The starting design is an antibody Fv, made of heavy chain (HC) and light chain (LC) variable domains, modelled against a MoaD/ThiS family protein from a Solirubrobacterales bacterium.

Target sequence: MEVRIRLGSGIARFAKAPMLRLELPAGATVDDVYERLAAGHPELAPALRSALPVLRGVHVERGRQLAHGDEVALLAPVAGG

Starting design: VH: QVQLQQSGAELVKPGASVKLSCKASGYTSEDSFYYWVKQRPGQGLEWIGEIYTYDDETNFNEKFKSKATLTVDKSSSTAYMQLSSLTSEDSAVYYCTRVFEDTYWGQGTLVTVSA VL: DIQMTQSPASLSVSVGETVTITCRASENIDKNLAWYQQKQGKSPQLLVHAASWLADGVPSRFSGSGSGTQYSLKINSLQSEDFGSYYCQHKDYDGETFGGGTKLEIK

Predicted starting complex, target first:
């Protein structure tokens, strides 16, 4: 199945791209997205440790199962400073 | 998909400036990175710099910081590079690229600086 | 700045042969390395990213490998359409660097 990864602006600068496309096995989870990105986009390593996954505007757990055509946003943590 | 059309070839005098354009057409509404690459005849590729349309922030190869200025016009989906104080060393093909999900390359613009 | 040293600068080979092109970085780049192909008169096209991941549509006769400071692009059973120039590239948050290129010519 295919999923798209929207990178928040701070994270996009590491990849030099605001959007990535991933091919995943059926039944893959958000955690599988992180593993695939770490392997295929090593430039993201500094950002991935703290990136927060968001699906359709809602922060989701890494165990969340994905479907074909899903768009997962990876955002830098919104901190008070 | 996205297509990049770069402006036509330029023949310019030393000391002049030139502004090259790179117009994106197709699916272009998303913020994107634009990169520019120089290639002198028979030589390799050199990265000049980039601009992110999200915030118009640029990053340059140190070699080109005083040579090149990068801008974008989001309403026309067009990226620009101005090259200043031209010399024969600036005679090259200049490529633009655009990255959102996929990377697209323009066809290149030949700049010839001739006395 | 990271320097990318690519070798050989040119290579004369026949269709059907196996070719290896190398790229060395001035420091550890942790597989942040891409390979591009440029055919005469055309813009560059991505072949490999993350040292060993083939881009979509790239024939399986191409393979990338390496880690640390040393990387290779291998072309098995060279085809007539594979002649042209090849460039390694490193990019990071601060910028991008291309290797000097390898021109692959028909023997």
């Amino acid at each position: 199945m295919e999923v798209r990864i929207r990178l928040g602006s701070g994270i996009a600068r590491f990849a030099k791209a605001p959007m990535l496309r991933l091919e995943l096995p059926a039944g893959a989870t958000v955690d599988d997205v992180y593993e695939r990105l770490a392997a295929g986009h090593p430039e993201l390593a500094p950002a991935l440790r703290s990136a927060l996954p968001v699906l359709r505007g809602v922060h989701v757990e890494r165990g969340r199962q994905l479907a074909h055509g899903d768009e997962v946003a990876l955002l830098a943590p919104v901190a008070g400073g | 998909q996205v297509q990049l059309q770069q402006s036509g070839a330029e023949l310019v005098k030393p000391g002049a400036s030139v502004k090259l354009s790179c117009k994106a057409s197709g699916y272009t509404s998303e913020d994107s990175f634009y990169y520019w690459v120089k290639q002198r005849p028979g030589q390799g590729l050199e990265w000049i710099g980039e601009i992110y349309t999200y915030d118009d922030e640029t990053n340059f190869n140190e070699k080109f910081k005083s040579k090149a200025t990068l801008t974008v016009d989001k309403s026309s989906s067009t990226a620009y590079m101005q090259l200043s104080s031209l010399t024969s060393e600036d005679s090259a093909v200049y490529y633009c690229t655009r990255v959102f999900e996929d990377t697209y390359w323009g066809q290149g613009t030949l700049v010839t600086v001739s006395a | 700045d990271i320097q990318m040293t690519q070798s050989p600068a040119s290579l004369s080979v026949s269709v059907g042969e196996t070719v290896t092109i190398t790229c060395r970085a001035s420091e550890n780049i942790d597989k942040n390395l891409a390979w591009y192909q440029q055919k005469q008169g055309k813009s560059p096209q991505l072949l490999v990213h993350a040292a060993s991941w083939l881009a979509d549509g790239v024939p399986s006769r191409f393979s990338g490998s390496g880690s640390g400071t040393q990387y290779s692009l291998k072309i098995n059973s060279l085809q007539s359409e594979d002649f042209g120039s090849y460039y390694c590239q490193h990019k990071d948050y601060d910028g991008e660097t291309f290797g000097g290129g390898t021109k692959l010519e028909i023997k």

Numbering runs sequentially along each chain rather than following an antibody scheme, and residues without an HC or LC label belong to the target. All structures here are predictions, and every effect on binding is judged from those models rather than measured.

HC Phe33 and Tyr52 cover the target's helix around Ala12 and Arg13 and the loop that follows, where Lys16 meets both antibody chains. CDR-H3 lies along the strand carrying Met19 and Arg21. Acidic HC side chains pair with Arg4, Arg6, Arg13, Lys16 and Arg21, while CDR-L2 rests against a second helical patch, from Arg36 to Pro42.

Each candidate makes one replacement in the incumbent, the best design so far, and is compared with it.

## Candidate 1: HC Asp55 to Thr

Replacing HC Asp55 with Thr in CDR-H2 leaves computed binding about level, so the starting design stays the incumbent. The aspartate forms a salt bridge with Arg13, whereas the neutral threonine only grazes Ser9. HC Glu57 also pairs with Arg13, which may make this charge dispensable.

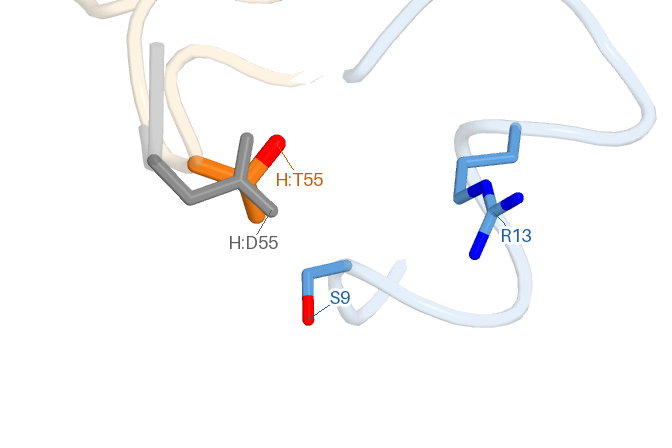
HC Asp55 to Thr near Ser9 and Arg13, with the old side chain in gray, the new one in orange and target residues in blue. Throughout, dashed lines are the polar contacts of just the one model drawn; the text follows the consensus of the predictions, so the two can differ.

## Candidate 2: LC Trp53 to Tyr

With LC Trp53 to Tyr in CDR-L2, computed binding goes down sharply. Tryptophan lies against Arg36, Ala39 and Gly40, but tyrosine finds no lasting contact. The pose shifts, breaking the hydrogen bonds from HC Tyr35 and LC Asp92 to Lys16 and the salt bridge from HC Glu101 to Arg4. The broad indole ring may help set the whole antibody's orientation.

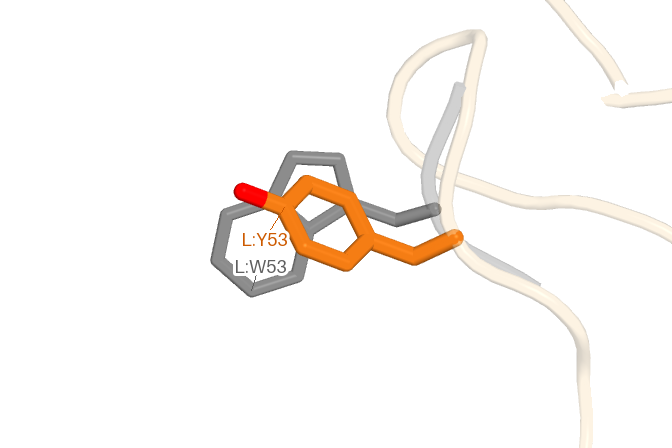
LC Trp53 to Tyr, with the old binder laid onto the new pose and no target residue close enough to draw.

## Candidate 3: LC Lys91 to Arg

Computed binding goes down when LC Lys91, in CDR-L3, becomes Arg. The lysine just brushes Ala15 and Lys16. Arginine presses more closely on Lys16, and the backbone of LC Asp92 loses its hydrogen bond to that residue. A bulkier positive group may sit poorly beside the target's lysine.

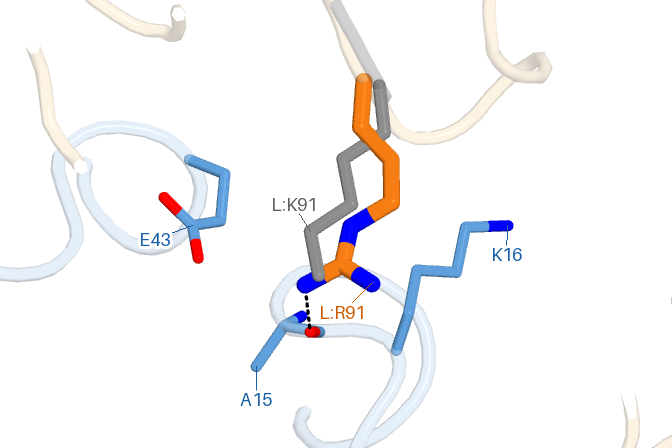
LC Lys91 to Arg, shown with Ala15, Lys16 and Glu43.

## Candidate 4: LC Trp53 to Asn

LC Trp53 to Asn sends computed binding steeply down. The small polar side chain skims Ala39 and Gly40 and gives up Arg36. Again the pose moves, and HC Tyr35 and LC Asp92 lose their hydrogen bonds to Lys16. Since neither a smaller ring nor an amide substitutes, this patch probably needs tryptophan's large, flat surface.

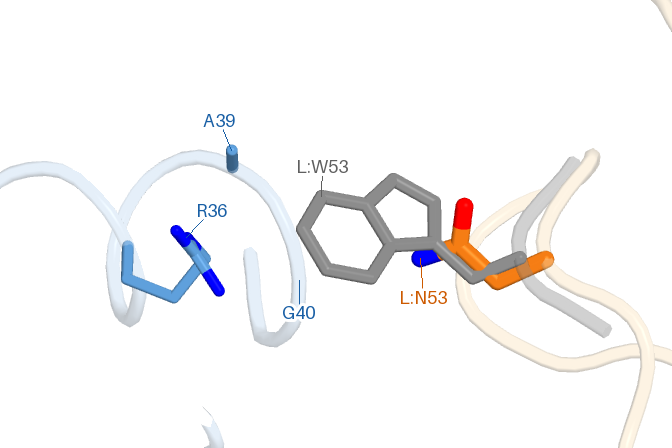
LC Trp53 to Asn beside Arg36, Ala39 and Gly40.

## Candidate 5: LC Lys91 to Gln

Changing LC Lys91 to Gln brings computed binding far down. The antibody can no longer be placed reliably on the target, so there are no new contacts to interpret. Lysine's light touch on Ala15 and Lys16 does not explain so large an effect. Because arginine costs less, positive charge may matter here, along with lysine's slender shape.

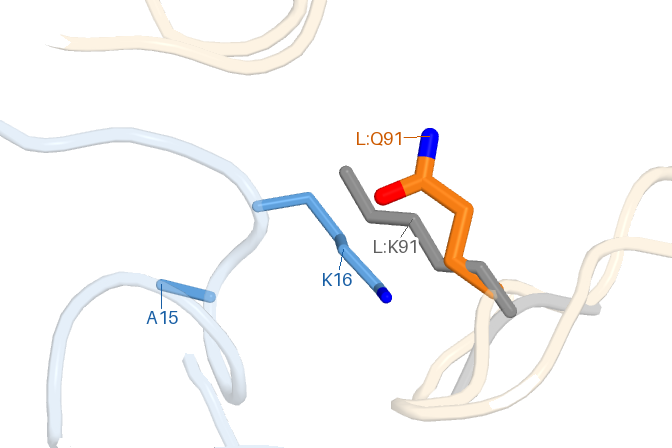
LC Lys91 to Gln near Ala15 and Lys16, with the variant laid onto the earlier design's pose.

## Candidate 6: HC Phe33 to Ser

For HC Phe33 to Ser in CDR-H1, computed binding goes down heavily. Phenylalanine nestles among Ala12, Arg13, Lys16, Ala17 and Pro18, where the helix gives way to the loop. With serine, the predicted pose becomes uncertain. A small hydroxyl side chain presumably cannot replace the nonpolar surface that the ring buries.

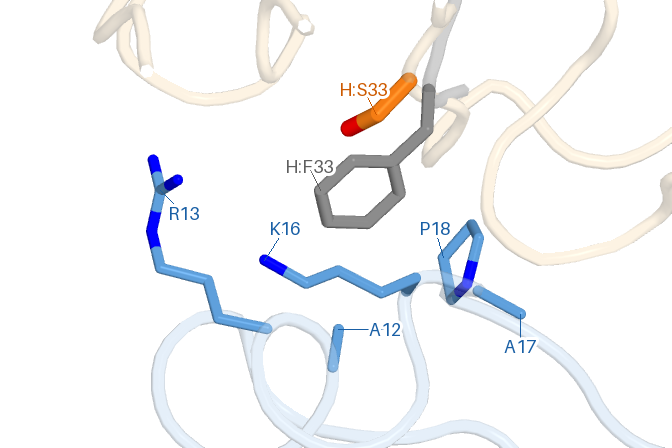
HC Phe33 to Ser laid onto the earlier design's pose, with Ala12, Arg13, Lys16, Ala17 and Pro18.

## Candidate 7: HC Tyr52 to Gln

HC Tyr52 to Gln, in CDR-H2, also takes computed binding a long way down. The tyrosine covers Ser9, Ala12, Arg13 and Pro18, sharing much of its site with HC Phe33. Glutamine yields no dependable pose, which suggests that a flexible amide is a poor stand-in for a rigid ring against this helix and proline.

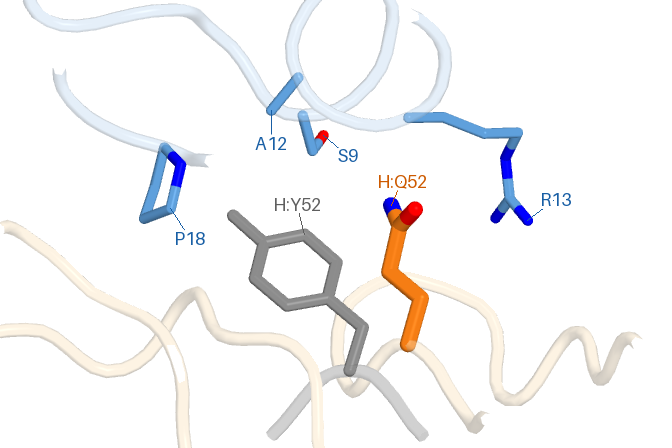
HC Tyr52 to Gln alongside Ser9, Ala12, Arg13 and Pro18.

## Candidate 8: HC Tyr35 to Ile

With HC Tyr35 to Ile in CDR-H1, computed binding goes up, and this candidate becomes the incumbent. Tyrosine leans on Lys16 and hydrogen bonds to its backbone, while isoleucine hardly reaches it. The backbone of LC Tyr93 also loses its hydrogen bond to Lys16. These losses do not explain the gain, though a smaller side chain might ease crowding around the lysine.

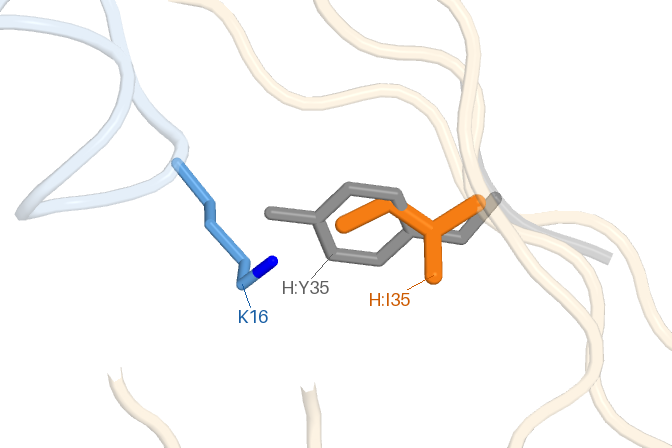
HC Tyr35 to Ile next to Lys16.

## Candidate 9: HC Phe100 to Asp

Computed binding goes down steeply with HC Phe100 to Asp in CDR-H3. Phenylalanine rests on Pro18 and Met19, and its backbone hydrogen bonds to that of Met19. Aspartate keeps only faint contact and loses that bond, although LC Tyr93 regains its bond to Lys16. Despite the target's many arginines, this nonpolar spot appears ill suited to a short, charged group.

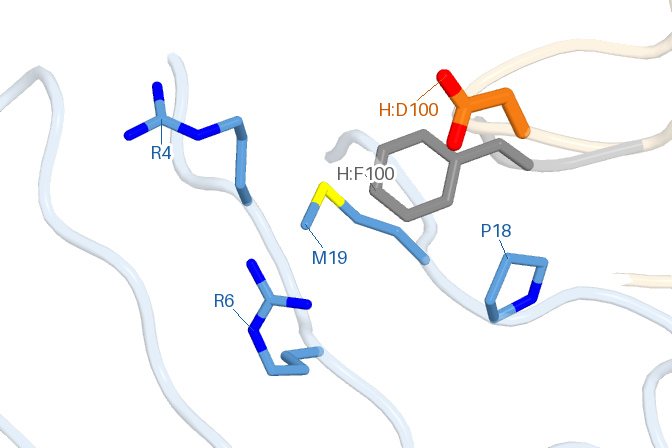
HC Phe100 to Asp, shown with Arg4, Arg6, Pro18 and Met19.

## Candidate 10: LC Gly95 to Asp

LC Gly95 to Asp in CDR-L3 makes no clear difference to computed binding and is not kept. Glycine sits at the fringe of Lys16, and aspartate makes no persistent target contact. Elsewhere, LC Asn32 gains a hydrogen bond to the Glu43 backbone, LC Asp56 a salt bridge with Arg21, and LC Tyr93 a backbone hydrogen bond to Lys16. Extra polar contacts alone need not improve the prediction.

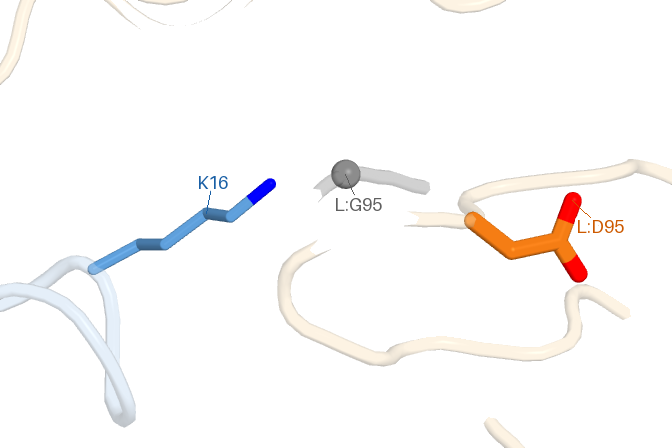
LC Gly95 to Asp near Lys16.

## Candidate 11: HC Thr58 to Arg

When HC Thr58 in CDR-H2 becomes Arg, computed binding holds roughly steady, and the incumbent stands. Threonine does not engage the target, and arginine makes only glancing contact with Arg13. The position is probably too peripheral for the like charges to matter.

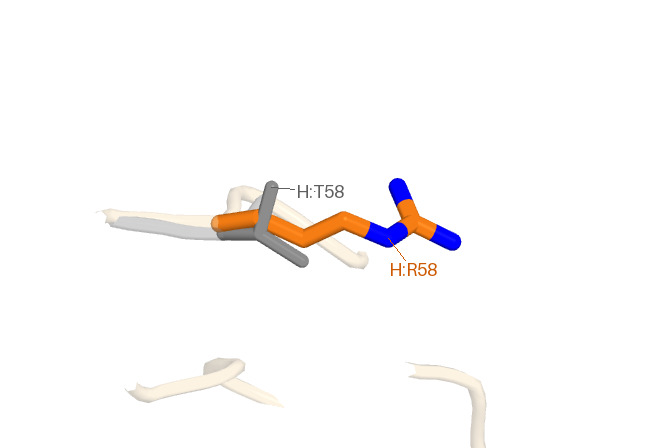
HC Thr58 to Arg, with no target residue near enough to be drawn.

## Candidate 12: LC His49 to Thr

LC His49 to Thr, a framework replacement just before CDR-L2, leaves computed binding essentially unchanged and is set aside. In the incumbent, histidine lies against Gly40, which the shorter threonine scarcely meets. That contact seems to contribute little at this stage.

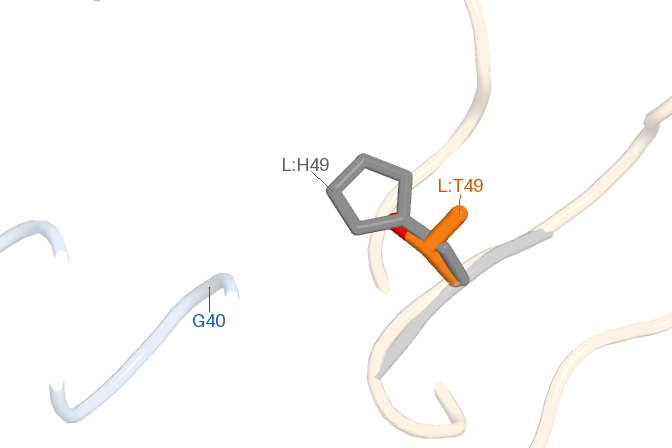
LC His49 to Thr beside Gly40.

## Candidate 13: HC Phe100 to Leu

HC Phe100 to Leu drives computed binding far down. Leucine only brushes Ala17, Pro18 and Met19, and the backbone hydrogen bond to Met19 disappears. HC Tyr52 also comes away from Pro18, while LC Tyr93 recovers its bond to Lys16. Taken with the aspartate result, this suggests that hydrophobicity is not enough, and that the ring's shape holds CDR-H3 against the strand.

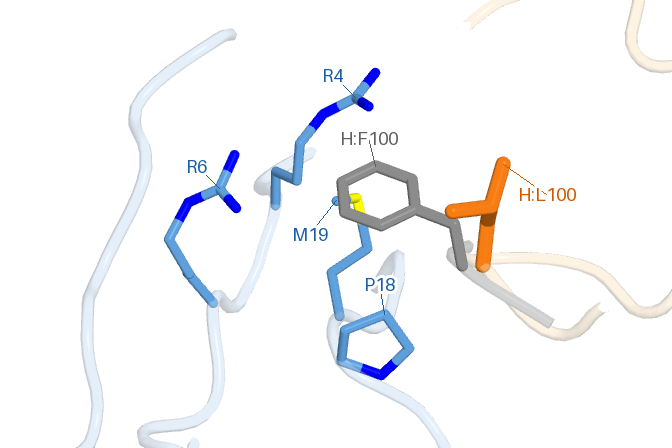
HC Phe100 to Leu among Arg4, Arg6, Pro18 and Met19.

## Candidate 14: LC Asn32 to Lys

Computed binding goes up with LC Asn32 to Lys in CDR-L1, making this the new incumbent, with HC Ile35 retained. Both side chains lie against Pro42 and Glu43. Lysine's positive charge may complement Glu43, though no salt bridge is seen between them. Bridges do form from LC Asp56 to Arg21 and from LC Glu96 to Lys16, so the benefit may be partly indirect.

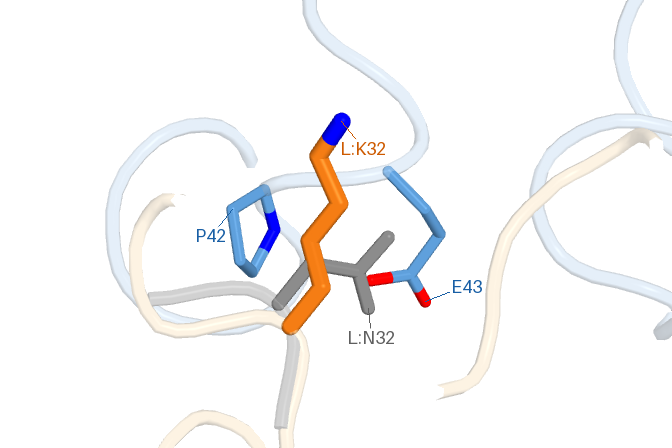
LC Asn32 to Lys beside Pro42 and Glu43.

## Candidate 15: LC Ala50 to Leu

Replacing LC Ala50 with Leu in CDR-L2 brings computed binding sharply down. Alanine fits against Gly40 and Pro42, whereas leucine merely skims Gly40 and His41. Its neighbours loosen too: LC Lys32 leaves Glu43, LC Trp53 leaves Ala39, and LC His49 loses the hydrogen bond it makes to the Gly40 backbone in the incumbent. The added bulk probably props the light chain away from this patch.

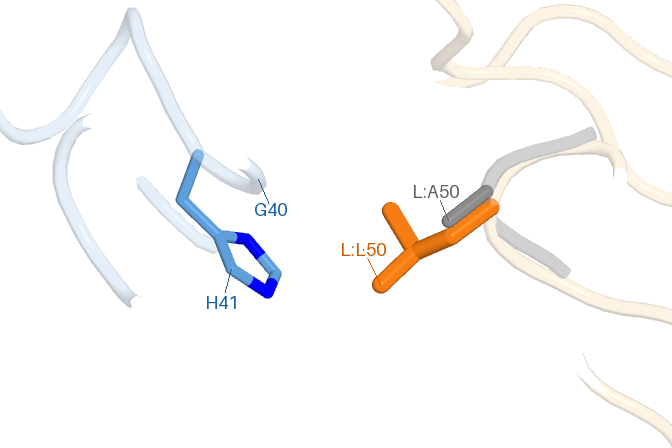
LC Ala50 to Leu near Gly40 and His41, with the old binder laid onto the new pose.

## Candidate 16: LC Glu96 to Ser

With LC Glu96 to Ser in CDR-L3, computed binding goes down by a wide margin. Glutamate lies along Lys16 and forms a salt bridge with it, while serine drops out of the interface. The return of LC Tyr93's backbone hydrogen bond does not compensate. Enclosed by both chains, Lys16 likely needs a negative charge with glutamate's reach.

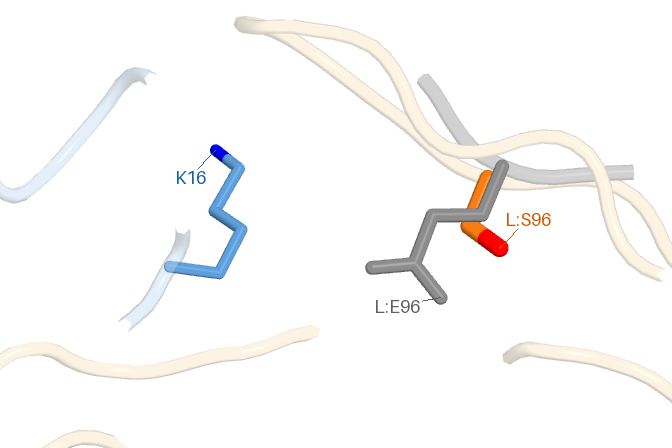
LC Glu96 to Ser next to Lys16.

## Candidate 17: LC Asp92 to Ser

Computed binding stays much the same for LC Asp92 to Ser in CDR-L3, so the incumbent remains. Aspartate bonds to Lys16 through its backbone, and serine keeps only marginal contact. Neither this charge nor this hydrogen bond seems essential, so losing the bond is unlikely to account alone for the earlier declines.

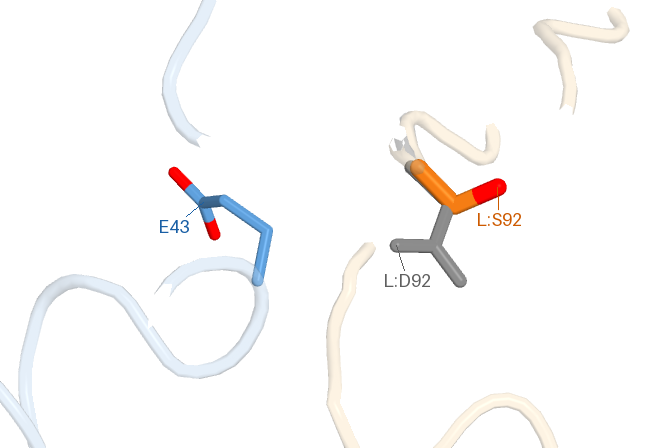
LC Asp92 to Ser, shown with Glu43.

## Candidate 18: HC Glu101 to Tyr

HC Glu101 to Tyr in CDR-H3 takes computed binding down. Glutamate forms salt bridges with Arg4 and Arg21 and rests against Met19 and Arg21. Tyrosine spreads over Arg4, Met19, Leu20 and Arg21 and hydrogen bonds to Arg4, but the bridges are gone, as is the one from LC Asp56 to Arg21. Between these arginines, charge appears to be worth more than broader packing.

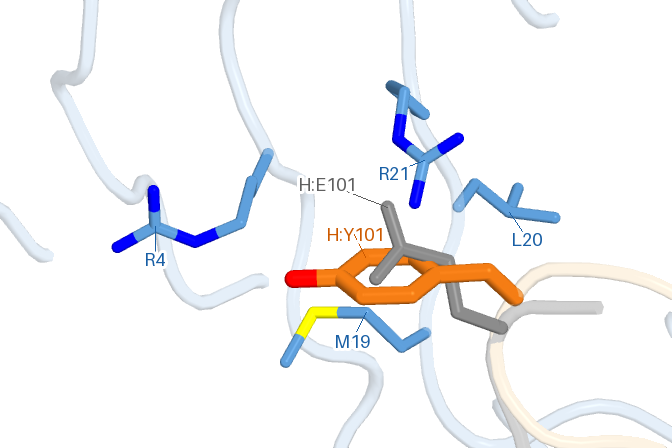
HC Glu101 to Tyr against Arg4, Met19, Leu20 and Arg21.

## The resulting design

The best design overall is candidate 14, which carries HC Tyr35 to Ile and LC Asn32 to Lys. Its computed binding is far above that of the starting design, and its interface is predicted with confidence.

Final design: VH: QVQLQQSGAELVKPGASVKLSCKASGYTSEDSFYIWVKQRPGQGLEWIGEIYTYDDETNFNEKFKSKATLTVDKSSSTAYMQLSSLTSEDSAVYYCTRVFEDTYWGQGTLVTVSA VL: DIQMTQSPASLSVSVGETVTITCRASENIDKKLAWYQQKQGKSPQLLVHAASWLADGVPSRFSGSGSGTQYSLKINSLQSEDFGSYYCQHKDYDGETFGGGTKLEIK

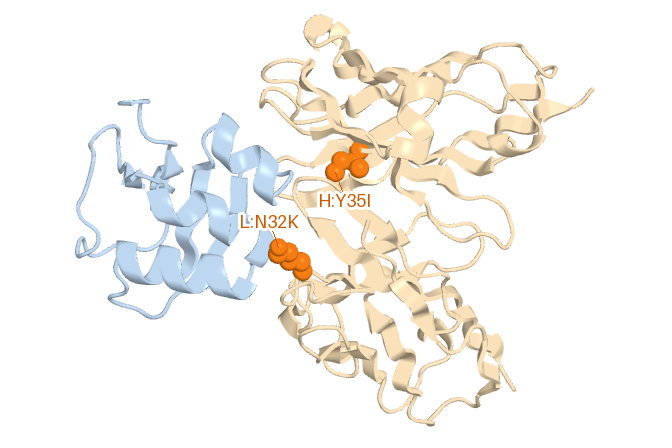
The whole final complex, with the target in pale blue, the binder in pale orange and side chains that differ from the start as orange spheres.

## What the predictions favor

The predictions favor aromatic side chains at the main packing sites: HC Phe33 and Tyr52 around Ala12, Arg13 and Pro18, HC Phe100 on Pro18 and Met19, and LC Trp53 along Arg36, Ala39 and Gly40. Beside that tryptophan, LC position 50 does better with a small alanine, and LC position 32 with lysine near Glu43.

Acidic side chains are favored where they pair directly with the target's basic ones, notably LC Glu96 with Lys16 and HC Glu101 with Arg4 and Arg21. HC Glu30, Glu50, Glu57 and Asp102 also form salt bridges, but their importance is untested. Near Lys16, isoleucine is preferred to tyrosine at HC position 35, and lysine to arginine or glutamine at LC position 91. HC positions 55 and 58 and LC positions 49, 92 and 95 each tolerate the replacement tried.

The changes to avoid, by these predictions, are shrinking or removing the four key rings, even with conservative replacements, adding bulk against Gly40 and Pro42, and neutralizing LC Glu96 or HC Glu101.